Researcher: The target is a two-component response regulator from Flavobacterium, possibly a single domain of it.

Target sequence: MIIDDNEIDIFIASHVMLKHSFAENIIKYTDPKEALNYLIINQDDTTALPEVILLDIMMPLMNGFEFMENYEQLNNKIKKHCKVFIVSSTIDKEDLQRAEDDINVVGFQVKPIDHKFINSIS

Starting minibinder: SMTLEELKEEYEELAQEAKSIIEEKKFGEENEEELRILDGHIRSIVEQIEIVIENIDDPDDLQELENIVKRLKAIVEILKDQ

The two are predicted to dock like this:
Amino acid sequence: MIIDDNEIDIFIASHVMLKHSFAENIIKYTDPKEALNYLIINQDDTTALPEVILLDIMMPLMNGFEFMENYEQLNNKIKKHCKVFIVSSTIDKEDLQRAEDDINVVGFQVKPIDHKFINSIS
Amino acid sequence: SMTLEELKEEYEELAQEAKSIIEEKKFGEENEEELRILDGHIRSIVEQIEIVIENIDDPDDLQELENIVKRLKAIVEILKDQ
């Protein structure tokens, strides 16, 4: 799953994932509220859940950290099934620290994602 | 001279143009004009990057330019894969 308000960044990330055979199906959301609703509806059905979530920080209506506040309220099955990676255009020390402090966040990556990132999480 | 913000806007236009061509799968003689326009746009942005980089003193602006360069390279690689 890719959650990013920038359609071009979604386009780039999805092509990298498909090119390296990392994913067969990619769920894409430009609106983090719609992405969160999908996870809420499907949280008891692991076959409908993504194994990897790429979550952008800088989103106008709900930033990535606000998304994670709502994600924490979901059940433990989804939190064990989904691996959440926070993605950002820049390395900000405060944002990196917030990502590291969240037990549901597996990693932090600078956009655009590349083959090196895909290999590191495969 | 072009500002960093104007360069960002030019990148966004180029990226949307490339995405449209690829998603619509417009490959062939009918697309030669669109591909030629896209190639000209890429060349223009590369030239503008070289000018803008010489005028940047702010580390935050330099980081934003580097982000544009990385994304441009990613778009070019996607186009080559077609």

Modeller: All structures and changes in binding here are predicted, not measured.

Researcher: Claim: the mutant with glutamate in place of both Gln16 and Lys19 binds better than the starting design. Agree or disagree?

Modeller: Disagree; it is predicted to bind far worse. In the binder's first helix, Gln16 grazes the target's Glu7 and Ile8, while Lys19 rests against its Ile8 and Phe11. The mutant has no reliable docking position. Added negative charge near Glu7 may be unwelcome, but the substitutions can't be judged separately.

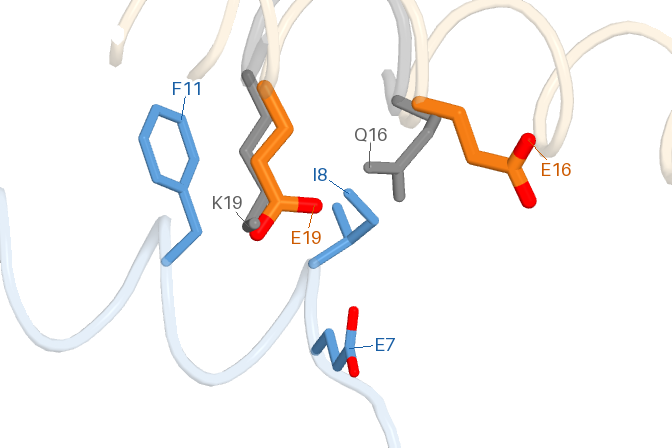
Glutamates 16 and 19, overlaid on the earlier pose near target Glu7, Ile8 and Phe11, with old side chains gray, new ones orange and target residues blue. Here and below, any dashes link polar atoms that lie close in one sampled model; the text goes by what most predictions agree on, which may be fewer bonds.

Researcher: Is alanine in place of Glu23, with histidine in place of Arg71, an upgrade?

Modeller: No, a large predicted downgrade, with no convincing pose. Glu23 lies against the target's Phe11. Arg71, in the binder's third helix, forms a salt bridge with target Asp9, hydrogen-bonds to Ser89 and presses on Ile12 and Pro112, despite the like charge of Lys111 nearby. Shorter, mostly neutral histidine probably can't reproduce that, though losing Glu23 may also matter.

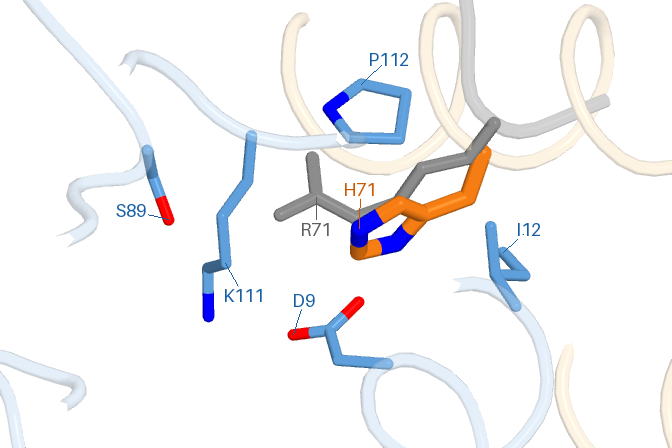
Histidine replacing Arg71, beside target Asp9, Ile12, Ser89, Lys111 and Pro112.

Researcher: Is methionine in place of Glu23 worth pursuing for binding?

Modeller: No, predicted binding is far worse. Methionine might seem a natural partner for the target's Phe11, yet it makes no lasting contact where glutamate did. The binder's Arg71 also leaves target Ile12, while its Lys19 gains a salt bridge with Glu7. These shifts don't fully explain so large a drop.

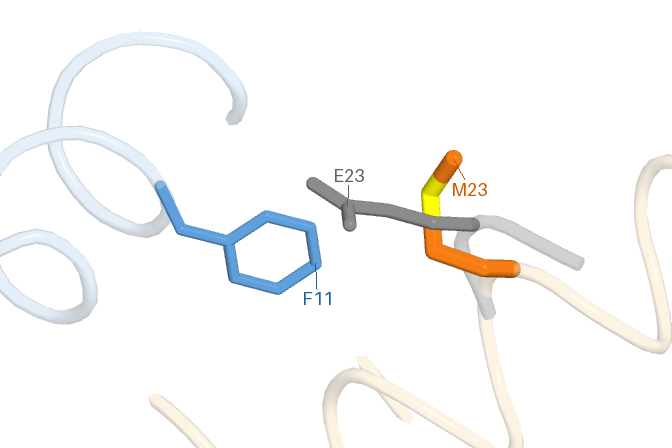
Methionine replacing Glu23, near target Phe11.

Researcher: Sort asparagine in place of Lys70, with tyrosine in place of Arg71: stronger binder, weaker binder or no change?

Modeller: Much weaker, by prediction, and its placement is uncertain. Lys70 normally leans on the target's Pro112. Asparagine has less reach, and tyrosine has no positive charge to offer Asp9, so either could contribute.

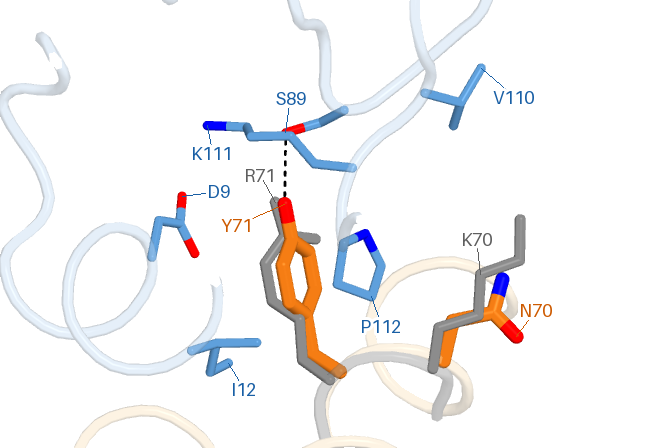
Asparagine 70 and tyrosine 71, with target Asp9, Ile12, Ser89, Lys111 and Pro112.

Researcher: Could methionine in place of Gln16, with valine in place of Ile22, boost affinity?

Modeller: Yes, the prediction is for tighter binding. Methionine settles against the target's Ile8, which glutamine only brushed, and the smaller valine keeps isoleucine's contact with Phe11. A flexible, nonpolar side chain plausibly suits Ile8, though neither substitution can claim the credit alone. This mutant becomes the incumbent, the design that later substitutions build on and are compared with.

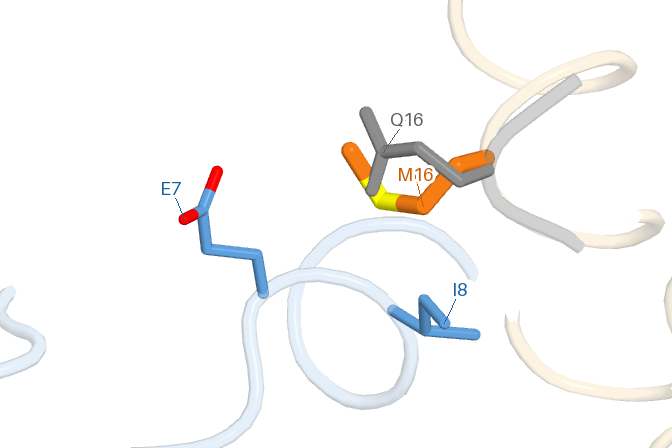
Methionine replacing Gln16, beside target Glu7 and Ile8.

Researcher: Can alanine in place of Val22, with isoleucine in place of Asn67, be regarded as beneficial?

Modeller: No, it is predicted to be very detrimental, leaving no dependable pose. Alanine may be too short to cover the target's Phe11 as valine does. Isoleucine's side chain can't make the hydrogen bond that Asn67 donates to the backbone of target Ser89. Which matters more is unresolved.

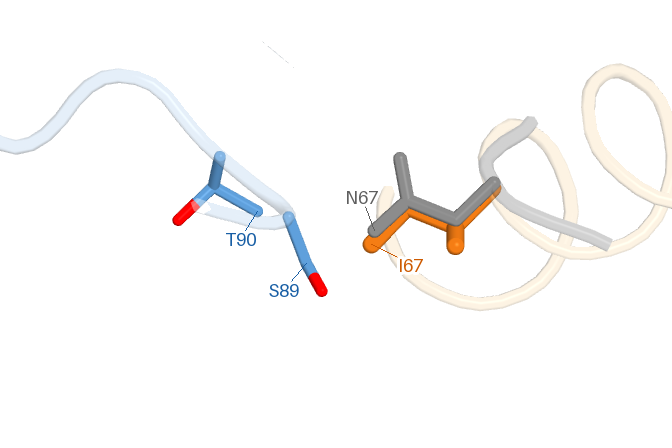
Isoleucine replacing Asn67, near target Ser89 and Thr90.

Researcher: Claim: valine in place of Leu4 gives a better binder than the incumbent. Agree or disagree?

Modeller: Agree, it is predicted to bind better. Neither residue, early in the first helix, keeps contact with the target. Elsewhere, the binder's Arg71 loses touch with target Pro112, and its Ile75 with Phe11, so the contacts don't explain the gain. Valine joins Met16 and Val22 in the new incumbent.

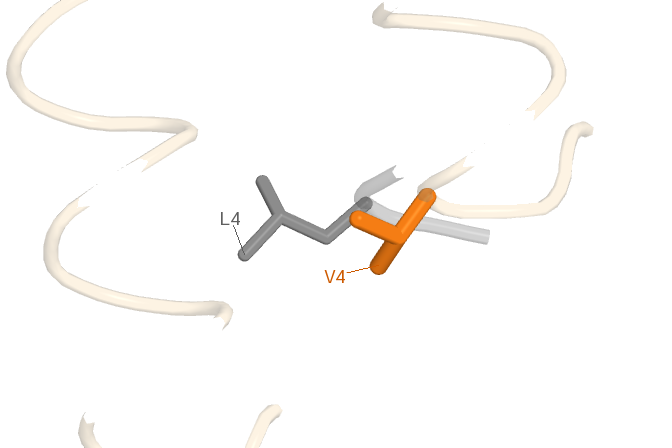
Valine replacing Leu4, with no target residue close enough to draw.

Researcher: Is tryptophan in place of Lys19, with histidine in place of Arg71, an upgrade?

Modeller: No, a steep downgrade in the prediction, which finds no trustworthy pose. A bulky ring may not fit where lysine's slender chain lies across the target's Ile8 and Phe11. Histidine again removes the arginine that pairs with Asp9, so tryptophan's own effect is unknown.

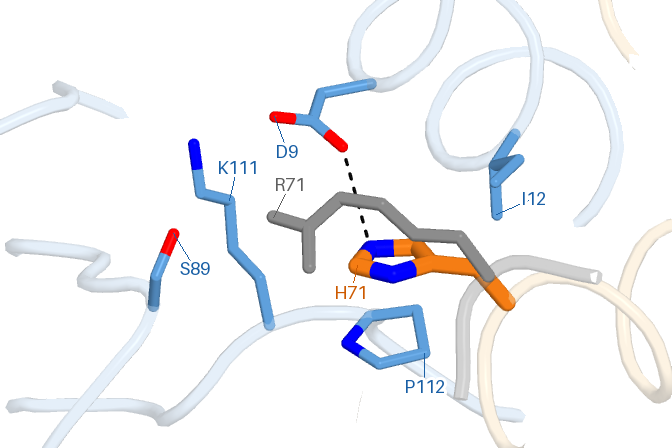
Histidine at position 71, with target Asp9, Ile12, Ser89, Lys111 and Pro112.

Researcher: Is glutamate in place of Lys26 worth pursuing?

Modeller: Not for binding, which is predicted to stay about the same. Lys26 has no persistent target contact, and glutamate only skims the target's His15. This first-helix position seems peripheral enough to tolerate a charge reversal. The incumbent keeps lysine.

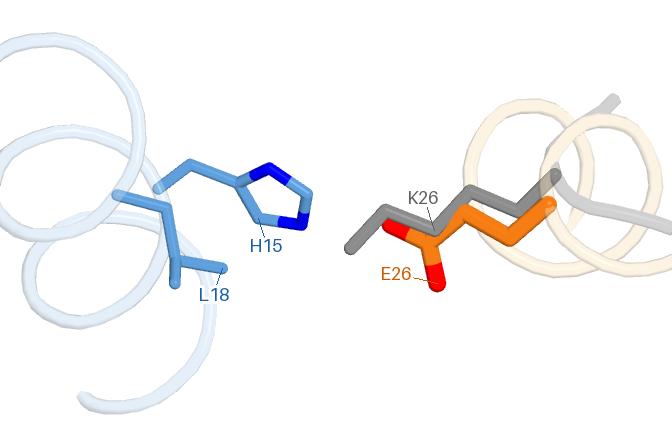
Glutamate replacing Lys26, near target His15 and Leu18.

Researcher: Which bin takes serine in place of Arg71: stronger, weaker or no change?

Modeller: Weaker, as modelled. Serine just brushes the target's Ile12 and Pro112, giving up the Asp9 salt bridge and the Ser89 hydrogen bond. The binder's Lys19 also leaves Ile8, and its Ala74 leaves Ile12. New contacts from its Glu12 to Ile8 and its Asn67 to the Ser89 backbone evidently don't compensate. With the substitution isolated, this is the clearest sign that arginine's reach and charge matter.

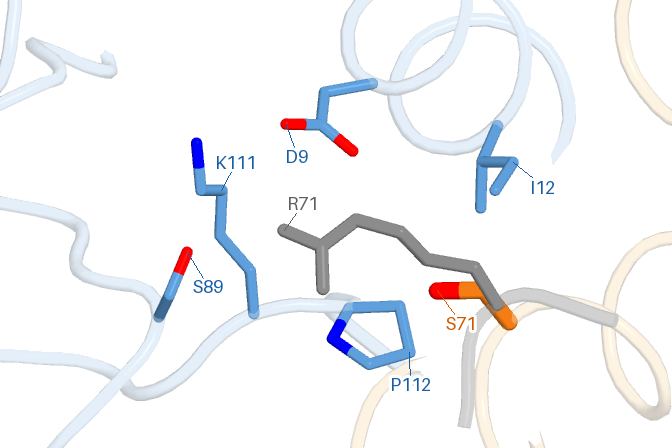
Serine replacing Arg71, beside target Asp9, Ile12, Ser89, Lys111 and Pro112.

Researcher: Could glycine in place of Ile78 boost affinity?

Modeller: No, predicted binding falls sharply. Ile78, in the third helix, nestles among the target's Phe11, Ile12 and His15. With glycine the pose shifts, and its backbone hydrogen-bonds to the target's His15 and Lys19. The binder's own Lys19 leaves Ile8, and its Asp81 loses a salt bridge with the target's Lys19. Backbone bonds seem a poor exchange for filling a hydrophobic patch, and glycine may also loosen the helix.

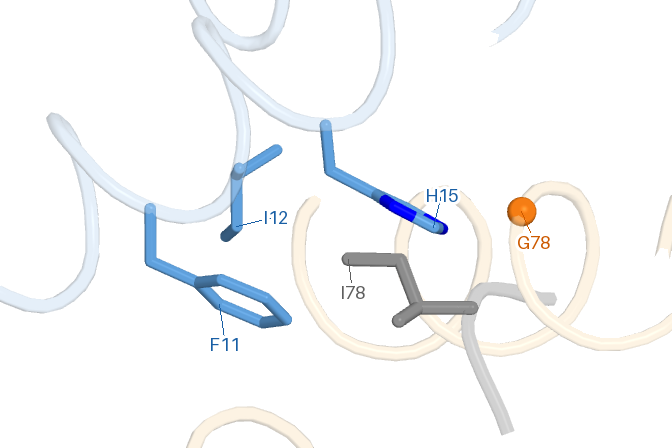
Glycine replacing Ile78, facing target Phe11, Ile12 and His15.

Researcher: Would isoleucine in place of Met16, with alanine in place of Ile78, benefit engagement of the target?

Modeller: No, it is expected to be highly detrimental. Isoleucine at 16 fails to hold methionine's contact with target Ile8. Alanine still touches Phe11 and His15 but no longer Ile12, and the binder's Lys19 comes off Phe11. Both substitutions shorten a side chain's reach, and either could cost nonpolar packing.

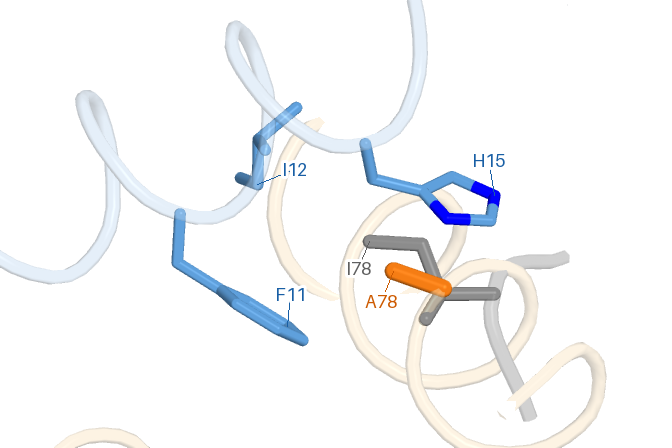
Alanine replacing Ile78, facing target Phe11, Ile12 and His15.

Researcher: Claim: glutamate in place of Asn67 improves on the incumbent. Agree or disagree?

Modeller: Disagree; they are predicted to be about equal. In the current incumbent, Asn67 makes only glancing contact with the target's Ser89 and Thr90. Glutamate sits against Ser89 with no evident advantage, so this site appears to accept either polar residue. Asparagine stays.

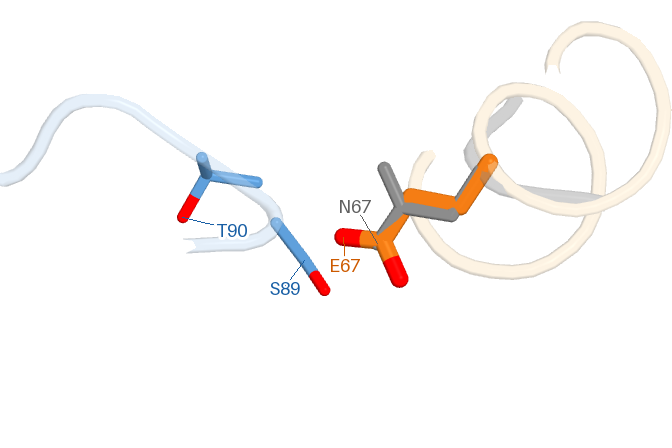
Glutamate replacing Asn67, near target Ser89 and Thr90.

Researcher: Is alanine in place of the binder's Tyr11, with leucine in place of Ile78, an upgrade?

Modeller: No, a predicted downgrade. Alanine gives up tyrosine's faint contact with target Ile8. Leucine meets Phe11, Ile12 and His15 just as isoleucine does, but the binder's Arg71 loses its hydrogen bond to Ser89. Leucine's different branching might alter the fit, or the missing tyrosine might be responsible.

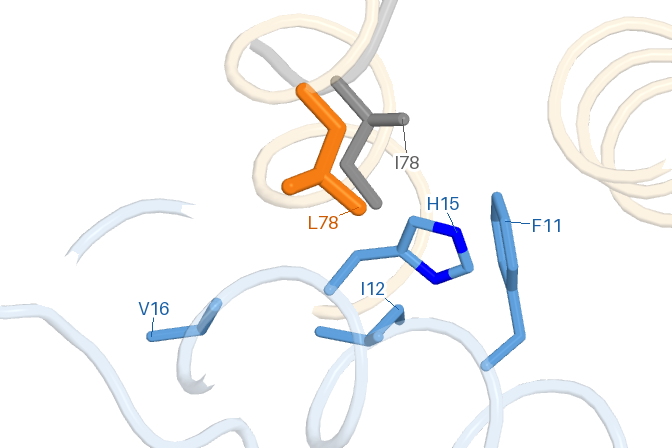
Leucine replacing Ile78, with target Phe11, Ile12, His15 and Val16.

Researcher: Is proline in place of the binder's Lys19 worth pursuing for binding?

Modeller: No, it is computed to bind worse. Proline still touches the target's Ile8 and Phe11, but the binder's Met16 loses Ile8 while its Ile75 picks it up. Proline lacks the backbone hydrogen that a helix needs, so it may distort the first helix and displace the methionine.

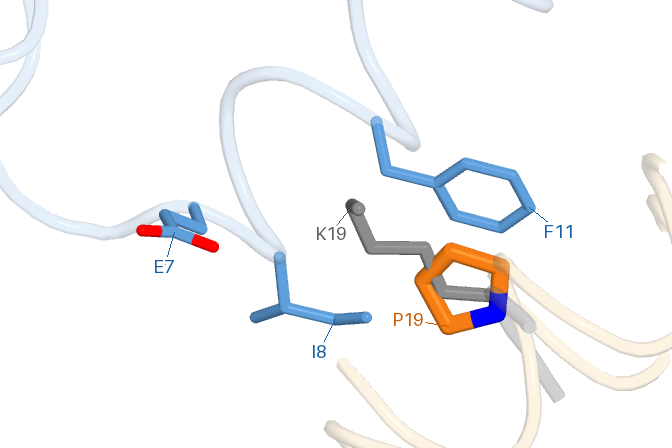
Proline replacing binder Lys19, near target Glu7, Ile8 and Phe11.

Researcher: Sort arginine in place of Lys70: stronger binder, weaker binder or no change?

Modeller: No real change is predicted. Arginine keeps the contact with target Pro112 and adds hydrogen bonds to the backbone of Ser89 and Lys111, while the binder's Arg71 regains Pro112. Such bonds may merely replace bonds to water. Lysine stays.

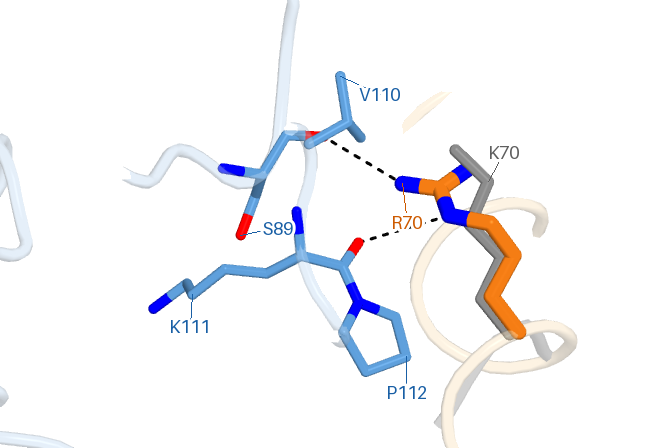
Arginine replacing Lys70, beside target Ser89, Val110, Lys111 and Pro112.

Researcher: Which design is best overall?

Modeller: The incumbent with valine in place of Leu4, methionine in place of Gln16 and valine in place of Ile22. It is predicted to bind far better than the starting design, with a confidently modelled interface.

Final sequence: SMTVEELKEEYEELAMEAKSIVEEKKFGEENEEELRILDGHIRSIVEQIEIVIENIDDPDDLQELENIVKRLKAIVEILKDQ

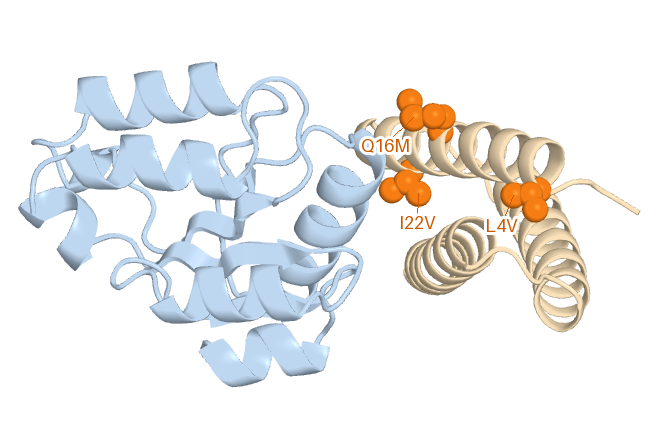
The final complex, target pale blue and binder pale orange, with side chains that differ from the start as orange spheres.

Researcher: What does this target want from a binder?

Modeller: The predictions favor nonpolar cover for the target's helical Ile8, Phe11 and Ile12. The binder's first helix supplies Ala15 and Met16 against Ile8, Val22 against Phe11, and Lys19's long chain across both. Its third helix puts Ala74 and Ile75 on Ile12, with bulky, branched Ile78 spanning Phe11, Ile12 and His15.

Around that patch, they favor the binder's Arg71 reaching Asp9 and Ser89, its acidic Asp81 pairing with the target's Lys19, and a long side chain at 70, lysine or arginine, on Pro112. Binder positions 26 and 67 tolerate glutamate, and valine at 4 is preferred for no clear reason.

They argue against stripping back the side chain at 71 or 78, putting proline at 19, or exchanging Glu23 for methionine. Neither a greasier residue nor extra hydrogen bonds guarantee better predicted binding.